# Designing a minibinder for a Microbispora oryzae monooxygenase

The target is the antibiotic biosynthesis monooxygenase of Microbispora oryzae.

Target sequence: MIFITAKFRVLPQYADEWPRITEEFTQATRAEPGCLWFDWSRSVADPAEYVLVEAFRDGDAGAAHVGSDHFKQAQRTLPPHLAETPRIVNAVIDQDDWSELGEMAVPGRG

Starting binder sequence: NDDELTPEQVRGTIQRLQFFYGYDQREYQKAVAEQARSGSEEARARIERAKEHLRRSMRQIQEEMEELREVLEELAQQ

Folding the sequences together gives this model.
């Protein structure tokens, strides 16, 4: 799979609204057949920073994402809310789903 | 408004597509190596179908990158 994480520094006036601002983009991306996950998290240390964790099945899935109408719309609508160009790390991982962190096993859960 | 993408955004998209192409290219090479070791007709047929999917994906990605390079050239003339 293709694993991607990116850091978005949101302008302070939009930081609380970022989940709403990105809702359509997030839902459309999650509906892509080749999107494995697409998850926003807010930094505990810096409330203006959001971390996106995403994964795509293969190169075709990744190309479908960046070529989509919802991605092109995000390229126009999201940057005005940002303090800087997002930073990104891409990786190829020989895994296609989350595994359990057995060291932190919780009794009675799958 | 229907503002055009910036040259930086177009270059960034091309770079992302190059990464996705590289994934498919590595998967294609793995399939070639697996096929060379295959002894069964069923395994060879499965691997050949996988190779065809990867070839089609790589071709489509290349075409998209070529289109974006044309957009980038057009923007440079503005």
């Amino acid at each position: 799979m293709i694993f991607i994480t990116a850091k978005f520094r949101v302008l302070p006036q939009y930081a609380d609204e970022w989940p709403r601002i990105t809702e359509e983009f997030t839902q459309a991306t999650r509906a892509e057949p080749g999107c494995l996950w697409f998850d926003w998290s807010r930094s505990v240390a810096d409330p203006a920073e959001y971390v996106l964790v995403e994964a795509f099945r293969d190169g075709d899935a990744g190309a479908a994402h960046v070529g989509s109408d919802h991605f092109k719309q995000a390229q126009r609508t999201l940057p005005p809310h940002l303090a800087e160009t997002p930073r990104i790390v891409n990786a190829v991982i020989d895994q296609d789903d989350w595994s359990e962190l057995g060291e932190m096993a919780v009794p009675g859960r799958g | 408004n229907d503002d055009e993408l910036t040259p930086e955004q177009v270059r960034g998209t091309i770079q992302r597509l190059q990464f996705f192409y590289g994934y498919d290219q590595r998967e294609y090479q793995k399939a070639v190596a697996e096929q060379a070791r295959s002894g069964s007709e069923e395994a060879r047929a499965r691997i050949e179908r996988a190779k065809e999917h990867l070839r089609r994906s790589m071709r489509q990605i290349q075409e998209e990158m070529e289109e974006l390079r044309e957009v980038l050239e057009e923007l440079a003339q503005q």

Every structure here, and every gain, loss or tie in binding, is a computational estimate rather than a measurement.

## Along the binder's two helices

The E52A variant is a better binder than the baseline, meaning the best design so far: agree or disagree? Disagree; it is predicted to be about equal. Neither glutamate nor alanine at this helix 2 position keeps steady contact with the target, which probably explains the tie. The binder's F19 slips off the target's V92 at no evident cost. The baseline stays.

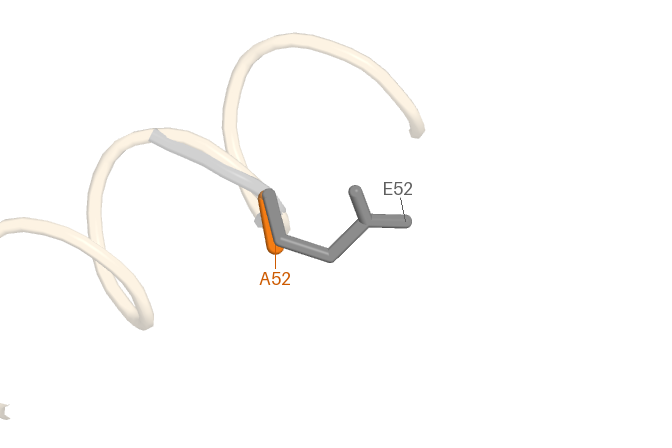
E52A has no target residue close enough to draw; in all close-ups the old side chain is gray, the new one orange and target residues blue. The close-ups each come from a single predicted structure, whose polar contacts are dashed; the description keeps to bonds found in a majority of the models.

If the binder carried F20R, would its binding get stronger? No, it is predicted to weaken sharply, and the mutation is dropped. In helix 1, F20 nestles among the target's I2, I4, G59, G62, A63 and V66. With arginine, the model finds no reliable placement for the binder. These small or nonpolar target residues probably suit a flat ring and offer little to offset burying a charge.

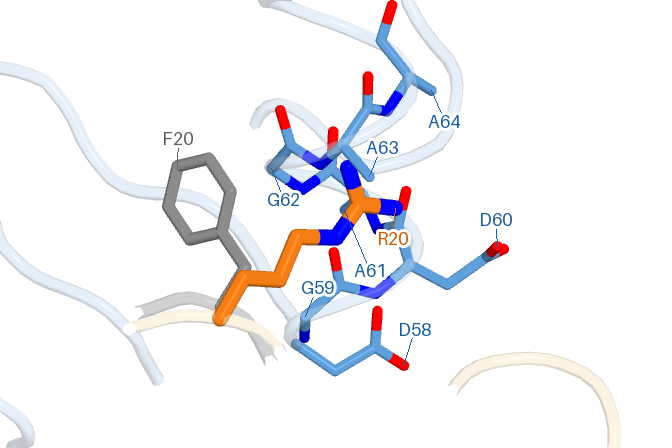
F20R is laid onto the earlier design's pose, beside target residues D58 through A64.

Which direction does binding move with Y23W+S57R? Steeply downward in the prediction, so neither is kept. In helix 1, Y23 rests against the target's M1, I2, D58 and V92; tryptophan trades M1 for G59. In helix 2, arginine replaces serine's hydrogen bond to the target's D60 backbone with a salt bridge to D58. The binder's D24 also loses its hold on the target's G59. Two bulkier side chains may disturb a close fit, though their effects cannot be separated.

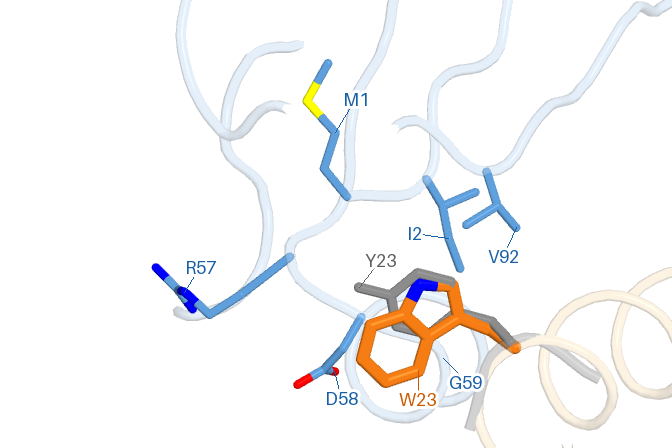
Y23W is shown with target residues M1, I2, D58, G59 and V92.

Does L5E+Y23Q sacrifice binding strength? Yes, a great deal of predicted strength is lost, and the baseline stands. The binder's L5, in the N-terminal loop, lies against the target's Q75, which glutamate only grazes. Q23 reaches the target's G59 but leaves M1, and the binder's F20 loses the target's I4. Both mutations exchange nonpolar surface for a flexible polar side chain, which plausibly loosens the packing.

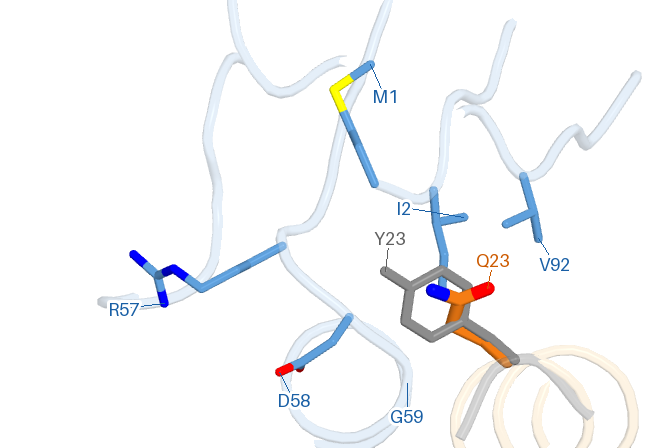
Y23Q is shown with target residues M1, I2, D58, G59 and V92.

## The N-terminal loop and the helical contact face

L5F+R26Q binds better than the baseline: agree or disagree? Agree, it is predicted to bind better and becomes the new baseline. Where leucine meets only the target's Q75, phenylalanine spreads across K72, Q75 and R76, whose long side chains offer carbon surface for a ring to lie on. Binder position 26, in helix 1, merely brushes the target's V92 before and after. The contacts point toward F5, although this pair alone cannot settle the credit.

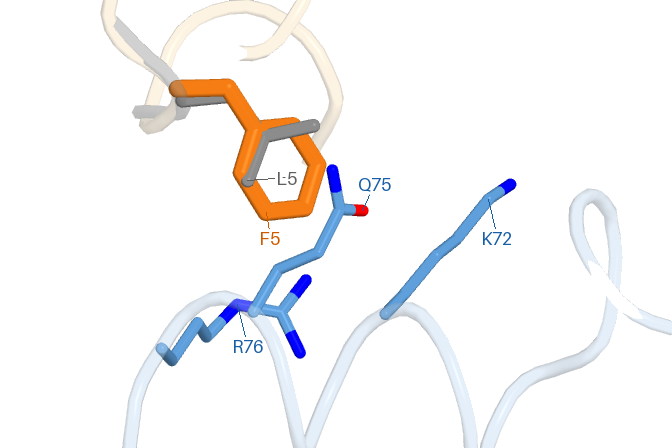
L5F is shown with target residues K72, Q75 and R76.

Would F19L+I61V+E64Q make binding stronger? No, it is expected to weaken, and all three are discarded. In helix 1, F19 covers the target's I2, N90, A91 and V92, while leucine retains only N90. In helix 2, shortening I61 to valine leaves just a glancing contact with the target's G59 and A63. The binder's Q64 adds a hydrogen bond to that alanine's backbone, apparently too little to repay the lost packing.

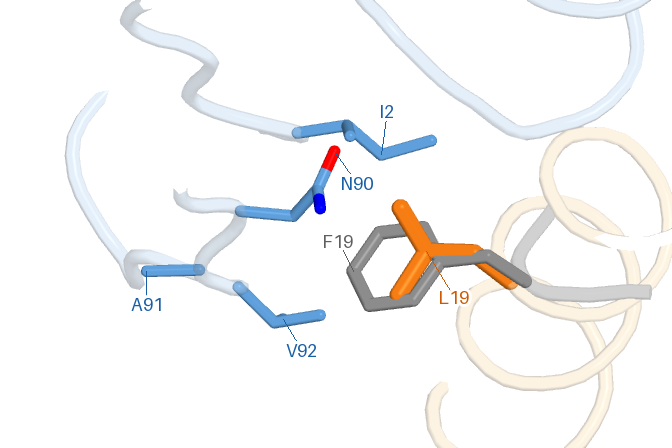
F19L is shown with target residues I2, N90, A91 and V92.

Which way does binding move with E64M? Upward, according to the model, so M64 joins the baseline. The binder's glutamate hardly reaches the target's A63 and G67, whereas methionine settles against A63. This lone mutation earns the credit, probably because a flexible nonpolar chain suits alanine's methyl group better than a carboxylate does.

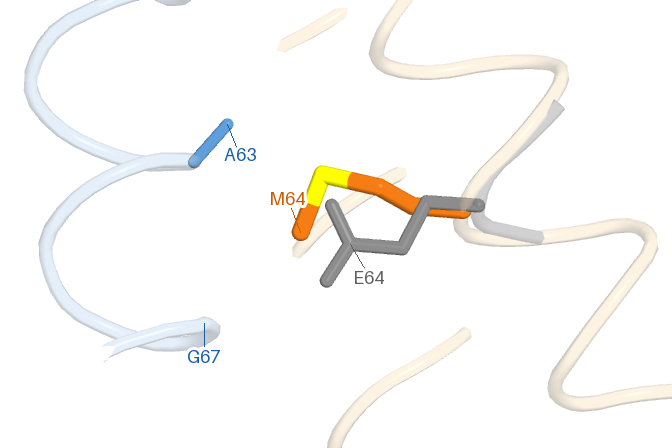
E64M is shown with target residues A63 and G67.

Does E4H+Y23M give up binding strength? Yes, the computed loss is large, and neither is adopted. The binder's loop residue E4 packs and forms a salt bridge with the target's R76; histidine makes no lasting contact. M23 keeps tyrosine's packing partners but lacks the hydrogen bond that Y23 makes in this baseline to the target's M1 backbone. The binder's F20 and I61 also lose the target's I4 and G59, respectively. Either lost polar contact could matter.

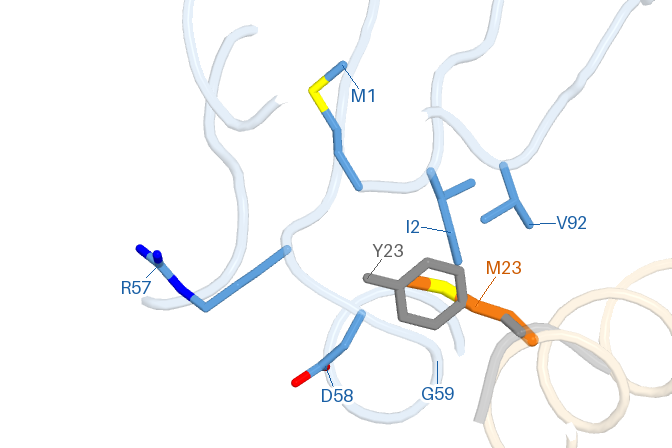
Y23M is shown with target residues M1, I2, D58, G59 and V92.

## Around the target's D58 and D60

E48Q+H53Y+Q60K outperforms the baseline: agree or disagree? Agree, predicted binding improves, and all three helix 2 mutations carry forward. The binder's H53 only skims the target's D58 and D60, but tyrosine packs against D58 and hydrogen bonds to it. Binder position 48 stays clear of the target, and position 60 still just grazes the target's D60. The binder's D24 now sits near the like-charged target D58. Y53 is the most visible explanation, though a shift toward positive charge may also suit this acidic patch.

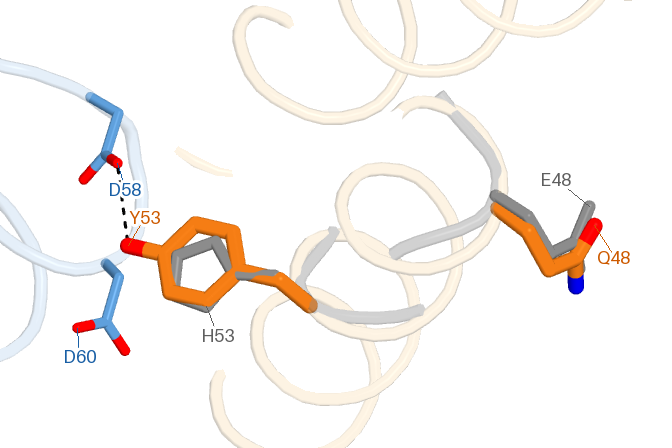
H53Y and E48Q are shown with target residues D58 and D60.

If the binder carried Y23H+D24Y, would it hold the target more tightly? No, its predicted grip is far weaker, and the baseline is unchanged. H23 keeps only the target's V92, giving up M1, I2 and D58. Next to it, Y24 removes the like-charge pairing, keeps the hydrogen bond to the target's G59 backbone and adds one to the D60 backbone. However, the binder's F20 and Y53 lose packing on the target's I4 and D58, respectively. The new bond and the charge relief seem unable to offset so much lost contact.

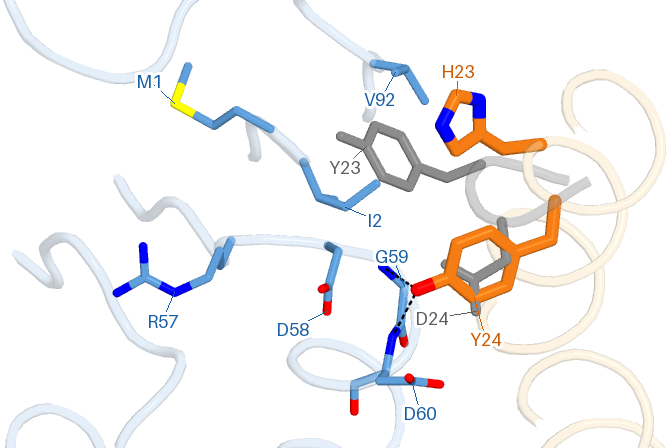
Y23H and D24Y are shown with target residues M1, I2, D58, G59, D60 and V92.

Where does S57P take binding? Downward in the prediction, so serine stays. Proline still touches the target's D60 but loses serine's hydrogen bond to its backbone. The binder's Y53 also lets go of the target's D58, and I61 of G59, although D24 gains a bond to the target's D60 backbone. Proline cannot donate a hydrogen bond and may distort helix 2, which would explain the wider disturbance.

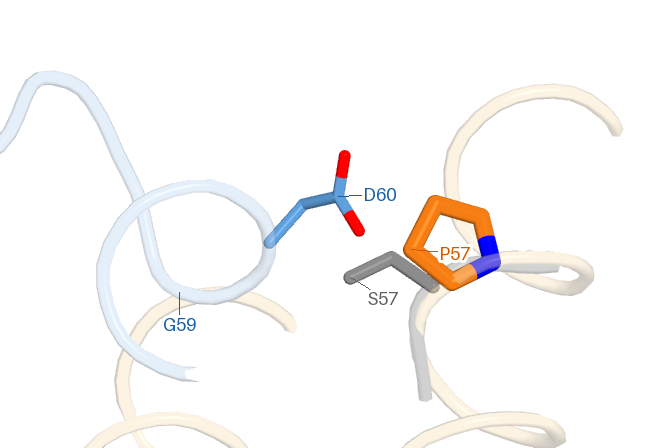
S57P is shown with target residues G59 and D60.

## Near the target's Q75 and along the edges

Does N1E+Q9I+Y53K cost binding strength? Yes, modelled strength falls, and the variant is set aside. The binder's N1 has no steady contact, and E1 only brushes the target's R76. In helix 1, isoleucine cannot replace Q9's hydrogen bond to the target's Q75 backbone. K53 loses tyrosine's hold on the target's D58 despite its complementary charge. The binder's T13 and F19 also leave the target's V66 and V92, respectively, so the loss has several possible sources.

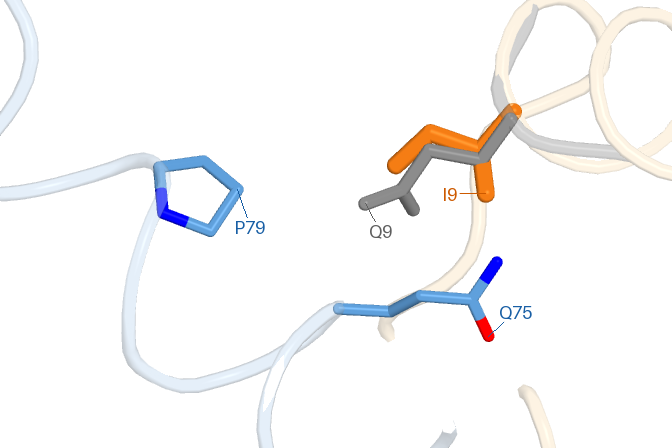
Q9I is shown with target residues Q75 and P79.

T13L makes a better binder than the baseline: agree or disagree? Disagree; the two are predicted to be about level, and threonine remains. In helix 1, T13 packs on the target's V66 and hydrogen bonds to Q75. Leucine gives up that bond but packs on V66, F71 and Q75. The extra nonpolar contact seems to balance the lost bond.

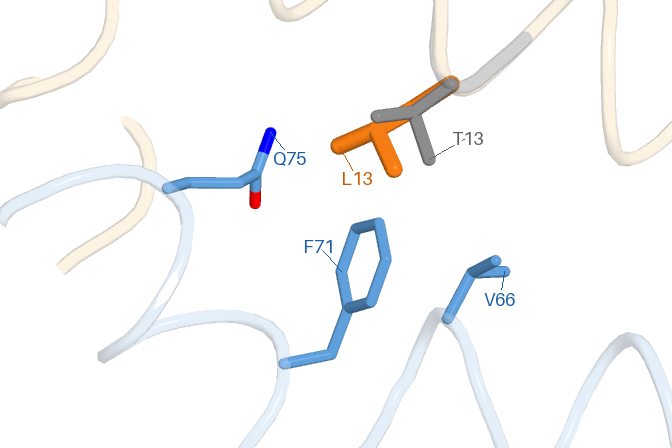
T13L is shown with target residues V66, F71 and Q75.

Would binding strengthen with F5L+D24T+K60Q? No, it is computed to weaken, and none is retained. L5 keeps the target's Q75 but loses K72 and R76. T24 removes the like charge near the target's D58, along with the hydrogen bond to its G59 backbone. Binder position 60 stays marginal. The binder's Y23, Y53 and S57 also shed contacts, though Y53 gains a bond to the target's D60. The result fits a role for the F5 ring without isolating it.

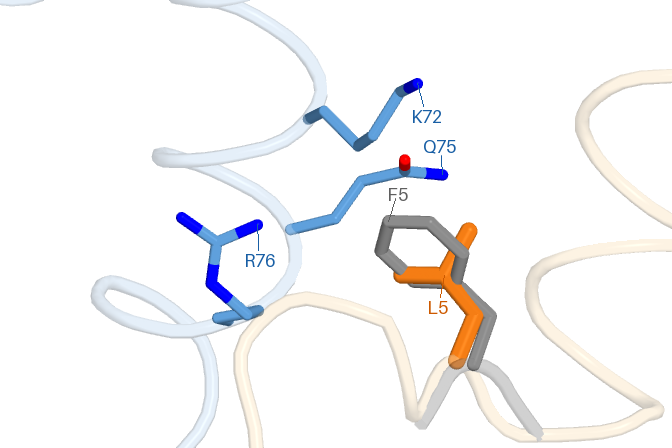
F5L is shown with target residues K72, Q75 and R76.

Which direction does binding move with Q26R? Nowhere; the prediction stays about flat, so Q26 is kept. Either side chain only grazes the target's V92, and a new salt bridge from the binder's K30 to the target's D94 brings no clear benefit. Because this reverses R26Q alone, it suggests that L5F supplied that pair's earlier gain.

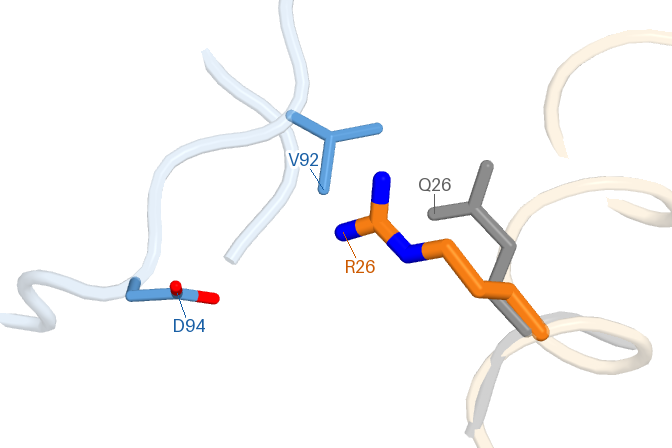
Q26R is shown with target residues V92 and D94.

Does F5W+Y53D sacrifice binding strength? Yes, predicted strength drops, and the baseline holds. W5 keeps the target's K72 and Q75 and adds a hydrogen bond to Q75, but loses R76. D53 abandons tyrosine's contacts with the target's D58, where a negative charge would probably be repelled. Either mutation could be responsible.

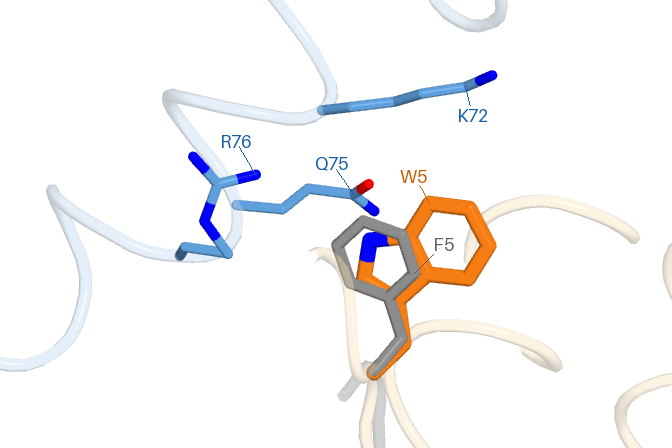
F5W is shown with target residues K72, Q75 and R76.

## The whole interface

The best design carries L5F+R26Q+E48Q+H53Y+Q60K+E64M. It is predicted to bind far better than the starting design, with a confidently modelled interface.

Final binder sequence: NDDEFTPEQVRGTIQRLQFFYGYDQQEYQKAVAEQARSGSEEARARIQRAKEYLRRSMRKIQEMMEELREVLEELAQQ

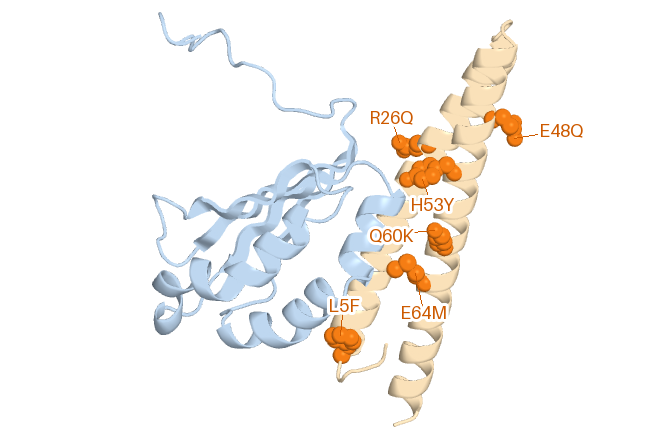
The final complex shows the target in pale blue, the binder in pale orange and side chains that differ from the start as orange spheres.

The predictions favor an aromatic core on binder helix 1: F19 over the target's I2 and N90 to V92, F20 on the nonpolar patch around I4, A63 and V66, and Y23 beside M1 and D58. Every variant replacing Y23 fares far worse, though each carries a second mutation.

Around that core, they favor binder F5 across the target's K72, Q75 and R76, Y53 against D58, and nonpolar I61 and M64 on A63. The binder's Q9, D24 and S57 provide hydrogen bonds to the target's backbone, and E4 can pair with the target's R76. Binder positions 13, 26 and 52 tolerate the alternatives tried.

The predictions argue against arginine at binder position 20 and proline at 57 and, less directly, against replacing the contacting rings or shortening I61. A new salt bridge or hydrogen bond is not enough when the surrounding fit is lost.